# Reading a nanobody interface on a CBS domain protein, substitution by substitution

The starting design is a 113-residue nanobody that sits against strands and loops of a CBS domain-containing protein from Maricaulis. It uses all three of its binding loops, the CDRs, and part of its framework. Every structure and binding outcome here is a computer prediction rather than a measurement.

The target, possibly one domain of the full protein: MQVKDIMTPNATTIQTGASLTRAAYLMRDANIGFIPVVDGKRLVGIITDRDIVIRAVADNRPATEKTVGDFMSDRPVCCQEDDDVNDVVRKMEKYRVRRLPVIDDNHTIVGVVALGDIAQRMSHAVSGELLSTVSRHGDLVA

The starting nanobody: DVQLQASGGGSVQAGGSLRLSCVASQNIFTRATMGWYRQVPGSQRERVALIYRGWVTYAGSVEGRFTISRDNAKNSIYLQMNNLKPEDSAVYYCRASWKKTYWGQGTQVTVSS

In silico complex, binder last:
């Protein structure tokens, strides 16, 4: 099972030169707290609602004076669209993250994968196996 | 046109190390996605490692053993390969991608038991 089979494709992104206000708007409009930061189409970072709160608000810096690039996480952790999902789970554990940006071989952002999406897909596989077993032998279990 | 020259291949016993180098003829490394691929005869080239600015990715089979790095002043990327296994034997190619994809000549890596 590859990341591209589970990821959110065409994820909302933001340019590194955009304002933190634009980032907050996109988060509200899309109901998301994690946005990949790009330069053109190429991944250069991530920004979270936590980044905005901690780095802009707590340091008393106006959100309109700084860009996404100034506050983004520069952690170099991402995954490829053709990566095996089990390897991605191990990477999330190693780096203590619940979401990763997904790139192609040109470092172009193609999606976002979340631990919750992986868990839901695994839960459907387990639920389908349990349902098949229970249907052969009796009662359904939730 | 960009020319990529890979070097540093050779023969080594299992558990050994090698360092591959790739030099570009032009200063493209700050803009390009750079990386290493490998190919065994009769198979497709497979991704080993990619680097773009501070972002790196590795194939699962090499993670923890291989490290990709970049020296922009020398227009070079490197692949440090530690704890080599016979299955790492292949021709290794460097790649640069920005507006076009450029491939270097391969360098042979042979790991004996």
């Amino acid at each position: 099972m590859q990341v591209k089979d589970i990821m959110t494709p065409n994820a909302t992104t933001i340019q590194t030169g955009a304002s933190l206000t634009r980032a907050a708007y996109l988060m509200r409009d899309a109901n998301i707290g994690f946005i990949p930061v790009v330069d053109g189409k190429r991944l250069v970072g991530i920004i979270t609602d936590r980044d905005i709160v901690i780095r802009a608000v707590a340091d008393n810096r106006p959100a309109t004076e700084k860009t996404v690039g100034d506050f983004m996480s520069d952690r170099p952790v991402c995954c490829q669209e053709d990566d095996d999902v089990n390897d991605v789970v191990r990477k999330m554990e190693k780096y203590r993250v619940r979401r990763l940006p997904v790139i192609d071989d040109n470092h172009t952002i193609v999606g976002v994968v979340a631990l919750g999406d992986i868990a839901q897909r695994m839960s459907h596989a387990v639920s389908g196996e349990l349902l098949s077993t229970v249907s052969r032998h009796g009662d359904l279990v939730a | 046109d960009v020319q990529l020259q890979a070097s540093g291949g050779g023969s080594v016993q299992a558990g050994g190390s090698l360092r591959l180098s790739c030099v570009a003829s032009q200063n493209i490394f700050t803009r390009a996605t750079m990386g290493w691929y490998r190919q065994v005869p009769g198979s497709q080239r497979e991704r080993v490692a990619l680097i773009y600015r501070g972002w790196v990715t590795y194939a699962g089979s090499v993670e923890g053993r291989f490290t990709i790095s970049r020296d922009n002043a020398k227009n070079s990327i490197y692949l440090q390969m530690n704890n080599l296994k016979p299955e790492d034997s292949a021709v290794y190619y460097c790649r640069a991608s920005w507006k076009k994809t450029y491939w270097g000549q391969g360098t042979q890596v042979t790991v004996s038991s």

Numbering runs sequentially along each chain, without an antibody scheme. The binder's Y52 and W55 cover a patch around the target's R42, V44 and H107. Its T33, R95 and S97 meet the target loop carrying D105 and N106, while its framework residue R47 forms salt bridges with the target's D82, D83 and D105.

## 1. What does S97→L do in CDR3?

The binder's S97 hydrogen-bonds to the target's N106 and makes a backbone hydrogen bond with the target's R42. The variant comes out behind in the prediction, so the starting sequence remains the working design. No reliable pose emerges, but leucine's side chain cannot hydrogen-bond and may be a poor neighbor for this polar loop.

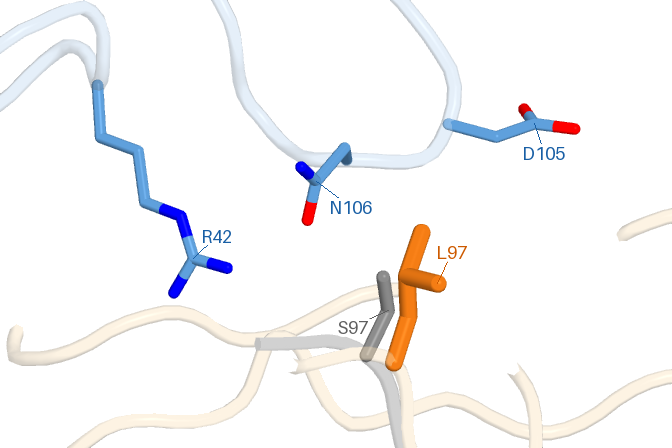
S97→L is shown with the old side chain in gray, the new one in orange, and the target's R42, D105 and N106 in blue. Dashes in these pictures mark polar contacts in a single prediction; the text goes by what most predictions agree on, which may be fewer bonds.

## 2. How does CDR2 take G54→Q/T57→V?

The binder's G54 only grazes the target's P76, while T57 rests against the target's Q80 and hydrogen-bonds to it. The pair is predicted to be harmless, but brings no gain and is not kept.

Q54 finds no lasting partner. V57, similar in shape to threonine, still touches Q80 without the hydrogen bond, which suggests that this bond is dispensable.

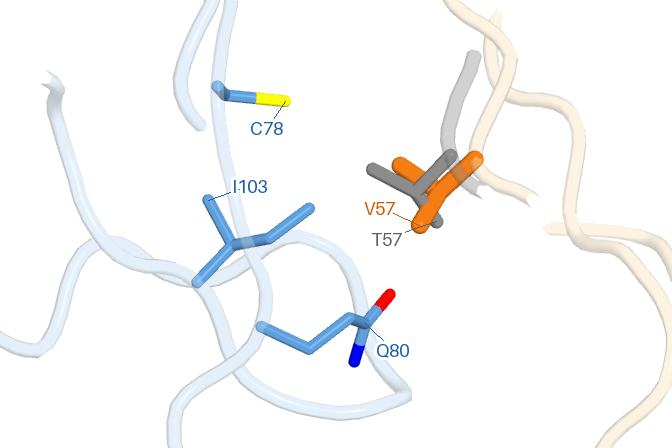
T57→V appears beside the target's C78, Q80 and I103.

## 3. What comes of T33→D/W98→Y?

In CDR1, T33 lies against the target's N106 and H107 and hydrogen-bonds to the N106 backbone. In CDR3, W98 makes a backbone hydrogen bond with the target's R42. Together the substitutions are predicted to destabilize the complex, and both are dropped.

The variant cannot be placed with confidence. An aspartate near the target's D104 and D105 might be repelled, though the tyrosine could share the blame.

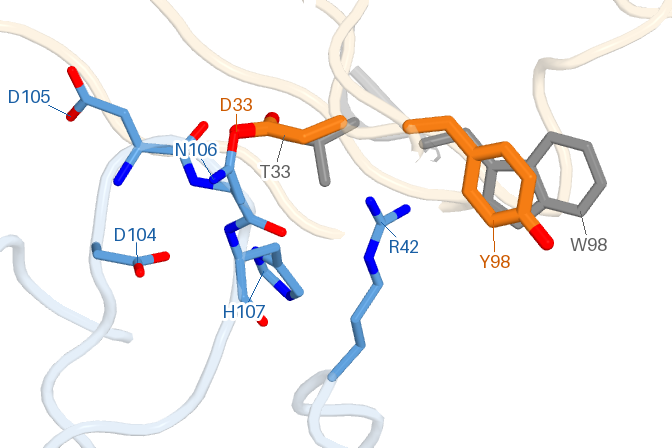
T33→D/W98→Y is laid onto the earlier design's pose, near the target's R42, D104, D105, N106 and H107.

## 4. How does T33→V compare?

This substitution replaces the hydroxyl of the binder's T33, hydrogen-bonded to the target's N106 backbone, with a methyl group. It comes out ahead in the prediction and joins the working design.

V33 stays against N106, and the binder's W55 gains a hydrogen bond to the backbone of the target's P76. A few contacts fade, including the salt bridge from the binder's R53 to the target's D39. Position 33 may need a compact, branched shape more than a polar group.

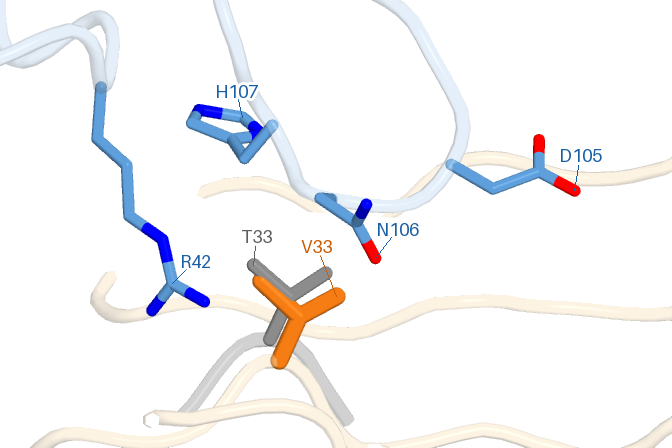
T33→V is drawn with the target's R42, D105, N106 and H107.

## 5. What happens with W55→S?

The binder's W55 spreads across the target's L43, V44, G45, R75, P76, C78 and H107. Shrinking it to serine leaves the prediction about level, and the working design keeps tryptophan.

S55 retains the hydrogen bond to the P76 backbone. Meanwhile, the binder's T57 picks up contacts with the target's C78 and Q80, and V33 reaches the target's R42, which may compensate. A residue that touches a great deal is not necessarily essential.

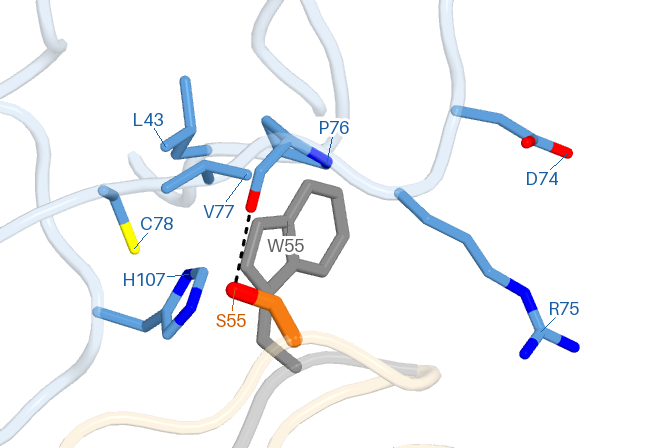
W55→S is shown among target residues including L43, R75, P76, C78 and H107.

## 6. Where does R31→N/Y52→R lead?

The binder's R31 makes a backbone hydrogen bond with the target's R42, and its Y52 leans on the target's R42 and H107. The variant falls far behind in the prediction and is discarded.

There is no dependable pose to inspect. Replacing an aromatic ring with a positive charge beside R42 is a plausible cause, but this pair does not separate that from the change at 31.

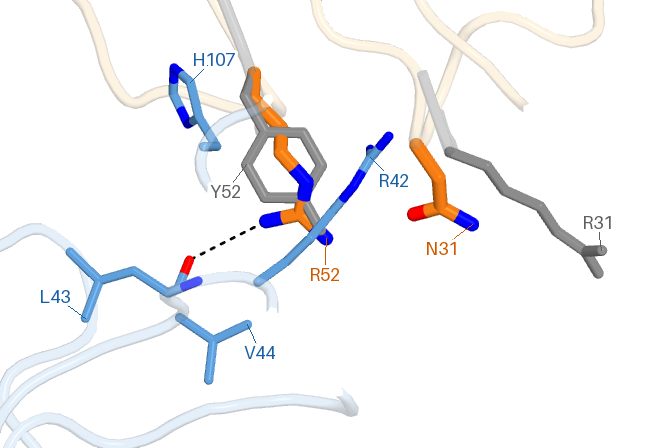
R31→N/Y52→R appears with the target's R42, L43, V44 and H107.

## 7. What is the effect of Y52→W/W98→D?

The binder's Y52 contacts the target's R42 and H107, while its W98 now only brushes R42. The pair is predicted to stabilize the complex, and both substitutions are carried forward.

W52 keeps the tyrosine's partners and adds the target's V44, which the binder's R53 stops touching. D98 has little contact with R42. The larger ring may cover this patch better, although the aspartate could also contribute.

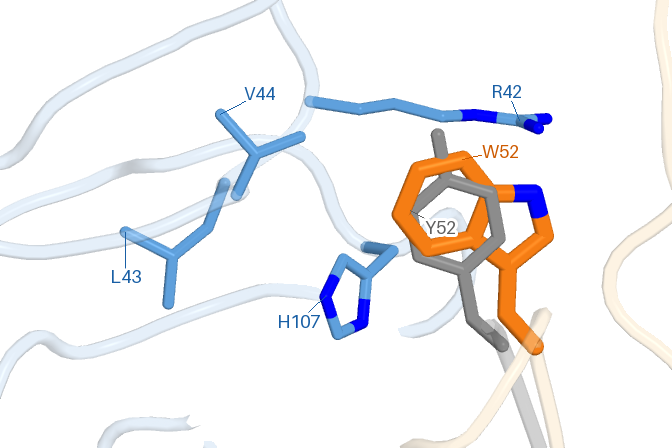
Y52→W is seen against the target's R42, L43, V44 and H107.

## 8. How does V33→Q/W55→S fare?

The binder's V33 touches the target's N106, and its W55 currently lies on the target's V44, P76 and H107. This combination is predicted to be very harmful, so the working design stands.

No convincing pose results. Since W55→S was tolerated earlier, suspicion falls on glutamine, which may be too long for position 33. That tolerance was seen before W52 and D98 arrived, however, so serine is not cleared.

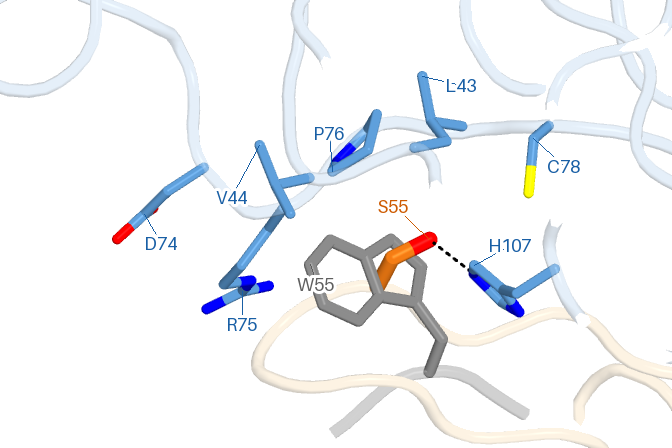
W55→S is drawn near target residues including V44, P76, C78 and H107.

## 9. What follows from R53→H/S97→K?

In the current modelled pose, the binder's R53 again forms a salt bridge with the target's D39, and its S97 hydrogen-bonds to the target's N106. The variant comes out ahead in the prediction and becomes the working design.

H53 has no steady partner, whereas K97 lies along the target's D105 and N106 and forms a salt bridge with D105. The binder's Y37 and R47 give up their bonds to that aspartate. Lysine offers a complementary charge that leucine could not, a likely reason for the gain, though neither substitution is tested alone.

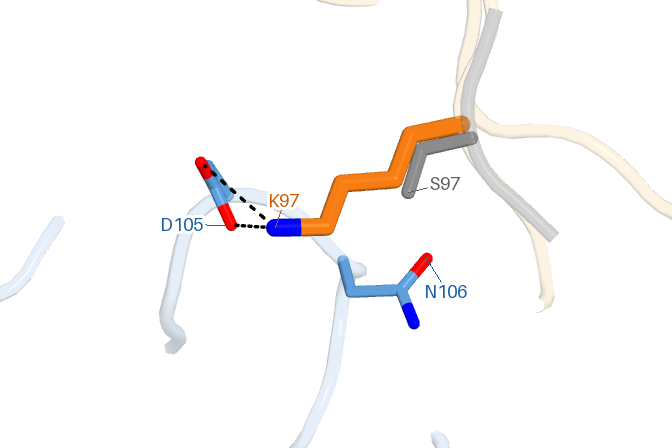
S97→K is shown next to the target's D105 and N106.

## 10. Does M34→L change anything?

M34, in the binder's CDR1, makes no sustained contact with the target. The prediction is essentially unchanged, and methionine stays. Leucine does not engage the target either, as expected at a position that usually points into the nanobody's core.

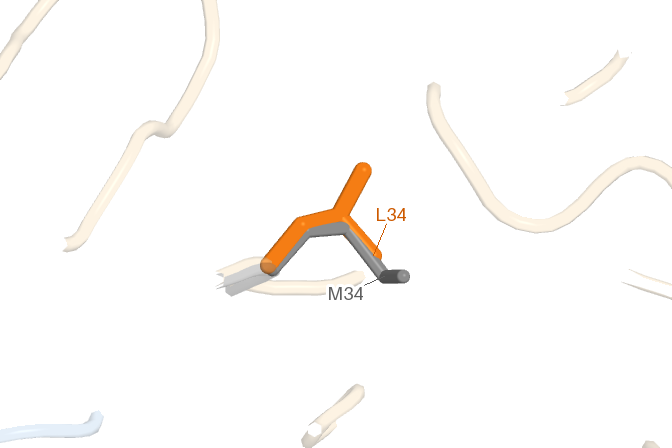
M34→L is shown with no target residue close enough to draw.

## 11. What does W52→Q do?

The binder's W52 covers the target's R42, V44 and H107. Glutamine is predicted to destabilize the complex severely and is not adopted.

The variant has no trustworthy pose, but a single substitution pins the effect on position 52. Glutamine probably cannot replace the broad, flat surface that an aromatic ring offers to these side chains.

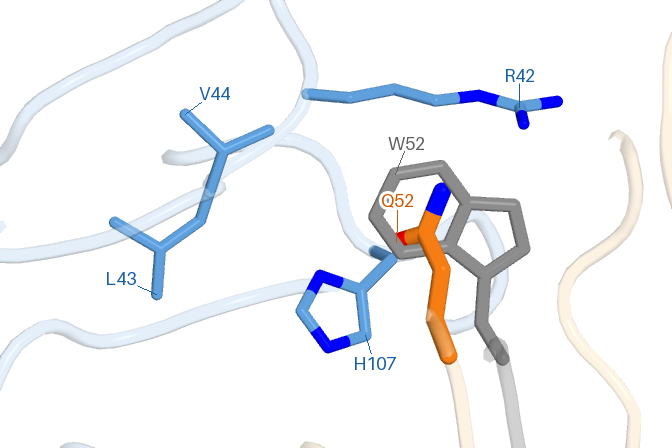
W52→Q appears beside the target's R42, L43, V44 and H107.

## 12. And W52→Q/T57→H together?

The same substitution of the ring over the target's R42, V44 and H107 now comes with one at the binder's T57, which touches and hydrogen-bonds to the target's Q80. The pair lands far behind in the prediction and is set aside.

Again the pose is uncertain. W52→Q alone is enough for a loss this large, so little can be learned about histidine except that it provides no rescue.

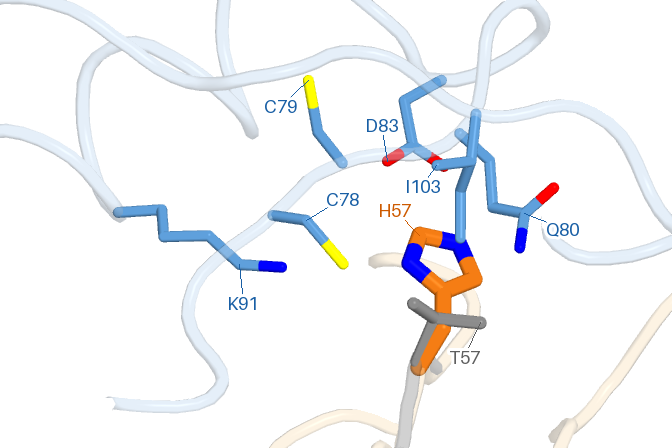
T57→H is laid onto the earlier design's pose, near target residues including C78, Q80, D83 and I103.

## 13. How does R95→Y play out?

The binder's R95 holds the target's D105 through both a salt bridge and a hydrogen bond to its backbone. Tyrosine is predicted to be strongly harmful, and arginine stays.

No reliable placement is found. The likely problem is that a rigid, neutral ring can neither match the aspartate's charge nor reproduce arginine's hydrogen bonding.

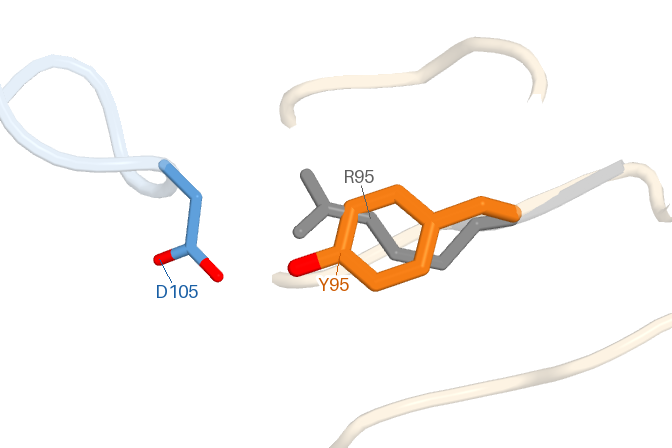
R95→Y is laid onto the earlier design's pose beside the target's D105.

## 14. What results from A32→I/K97→Q?

The binder's A32 scarcely reaches the target's R42, while its K97 contacts the target's N106 and pairs with D105. The variant comes out behind in the prediction and is not kept.

I32 makes no stable contact. Q97 still touches N106 but leaves D105, and the binder's R95 loses its salt bridge too, although Y37 regains its hydrogen bond there. Weaker charge pairing is a reasonable explanation, but the added bulk at 32 may also matter.

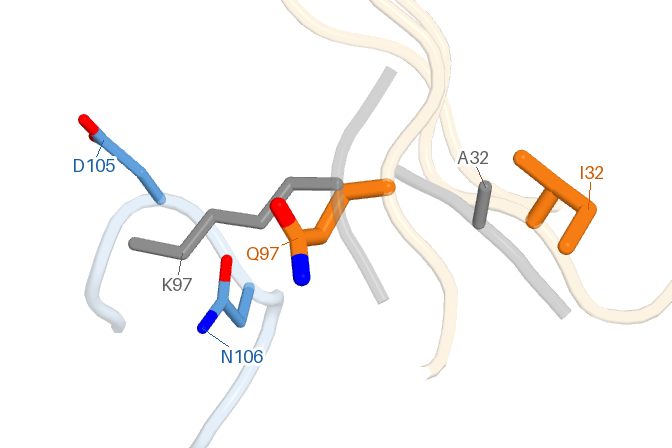
A32→I/K97→Q is drawn with the target's D105 and N106.

## 15. What about R31→V/L50→S?

The binder's R31 has a backbone hydrogen bond with the target's R42, and its L50 sits against the target's D105. The pair is predicted to be harmful, leaving the working design as it is.

V31 preserves the backbone bond. S50 leaves D105 and hydrogen-bonds to the target's Q80, while the binder's D98 loses a backbone hydrogen bond with the target's N106. Removing leucine may loosen the fit around that loop, though its role is not isolated.

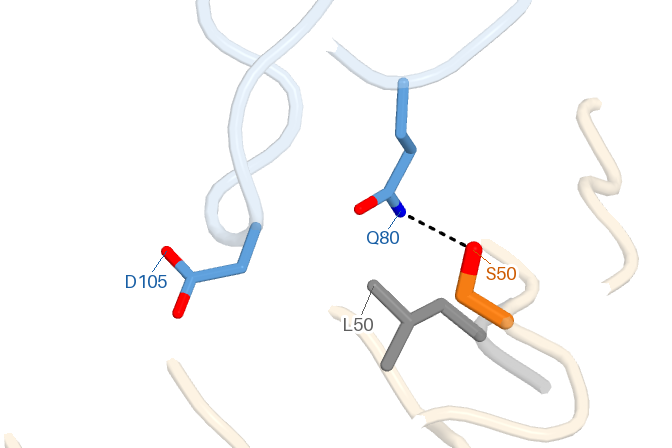
L50→S is shown with the target's Q80 and D105.

## The resulting design

The best design overall is the variant from trial 9, carrying T33→V/Y52→W/R53→H/S97→K/W98→D. It comes out far ahead of the start in the prediction, with moderate confidence in its modelled interface.

Its sequence: DVQLQASGGGSVQAGGSLRLSCVASQNIFTRAVMGWYRQVPGSQRERVALIWHGWVTYAGSVEGRFTISRDNAKNSIYLQMNNLKPEDSAVYYCRAKDKKTYWGQGTQVTVSS

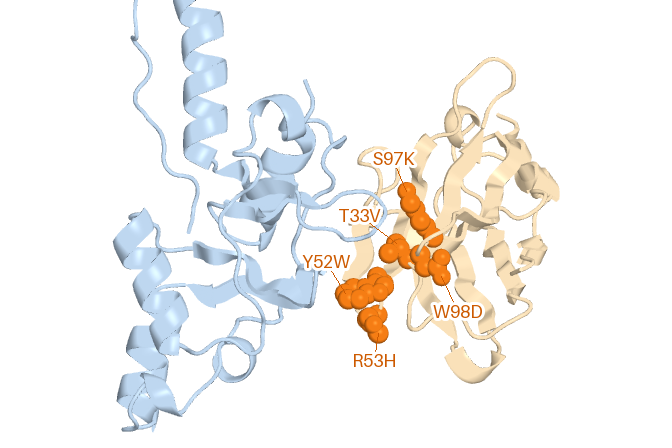
The whole final complex shows the target in pale blue and the binder in pale orange, with side chains that differ from the start as orange spheres.

## What this target wants from a binder

The predictions favor two anchors. One is an aromatic ring at binder position 52, with tryptophan spanning the target's R42, V44 and H107. The other is positive charge at the target's D105, supplied by the binder's R95 and probably reinforced by K97.

Around these, they favor a compact valine at binder position 33 against the target's N106, and possibly leucine at 50. The binder's R47 pairs with the target's D82 and D83, but its importance is untested. Binder positions 34, 54, 55 and 57 each tolerate a substitution in at least one setting.

The clearest things to avoid are losing the ring at 52, replacing arginine at 95 with tyrosine, and putting leucine at 97. Aspartate or glutamine at 33 and glutamine at 97 also look unfavorable for predicted binding, though that evidence comes only from paired substitutions.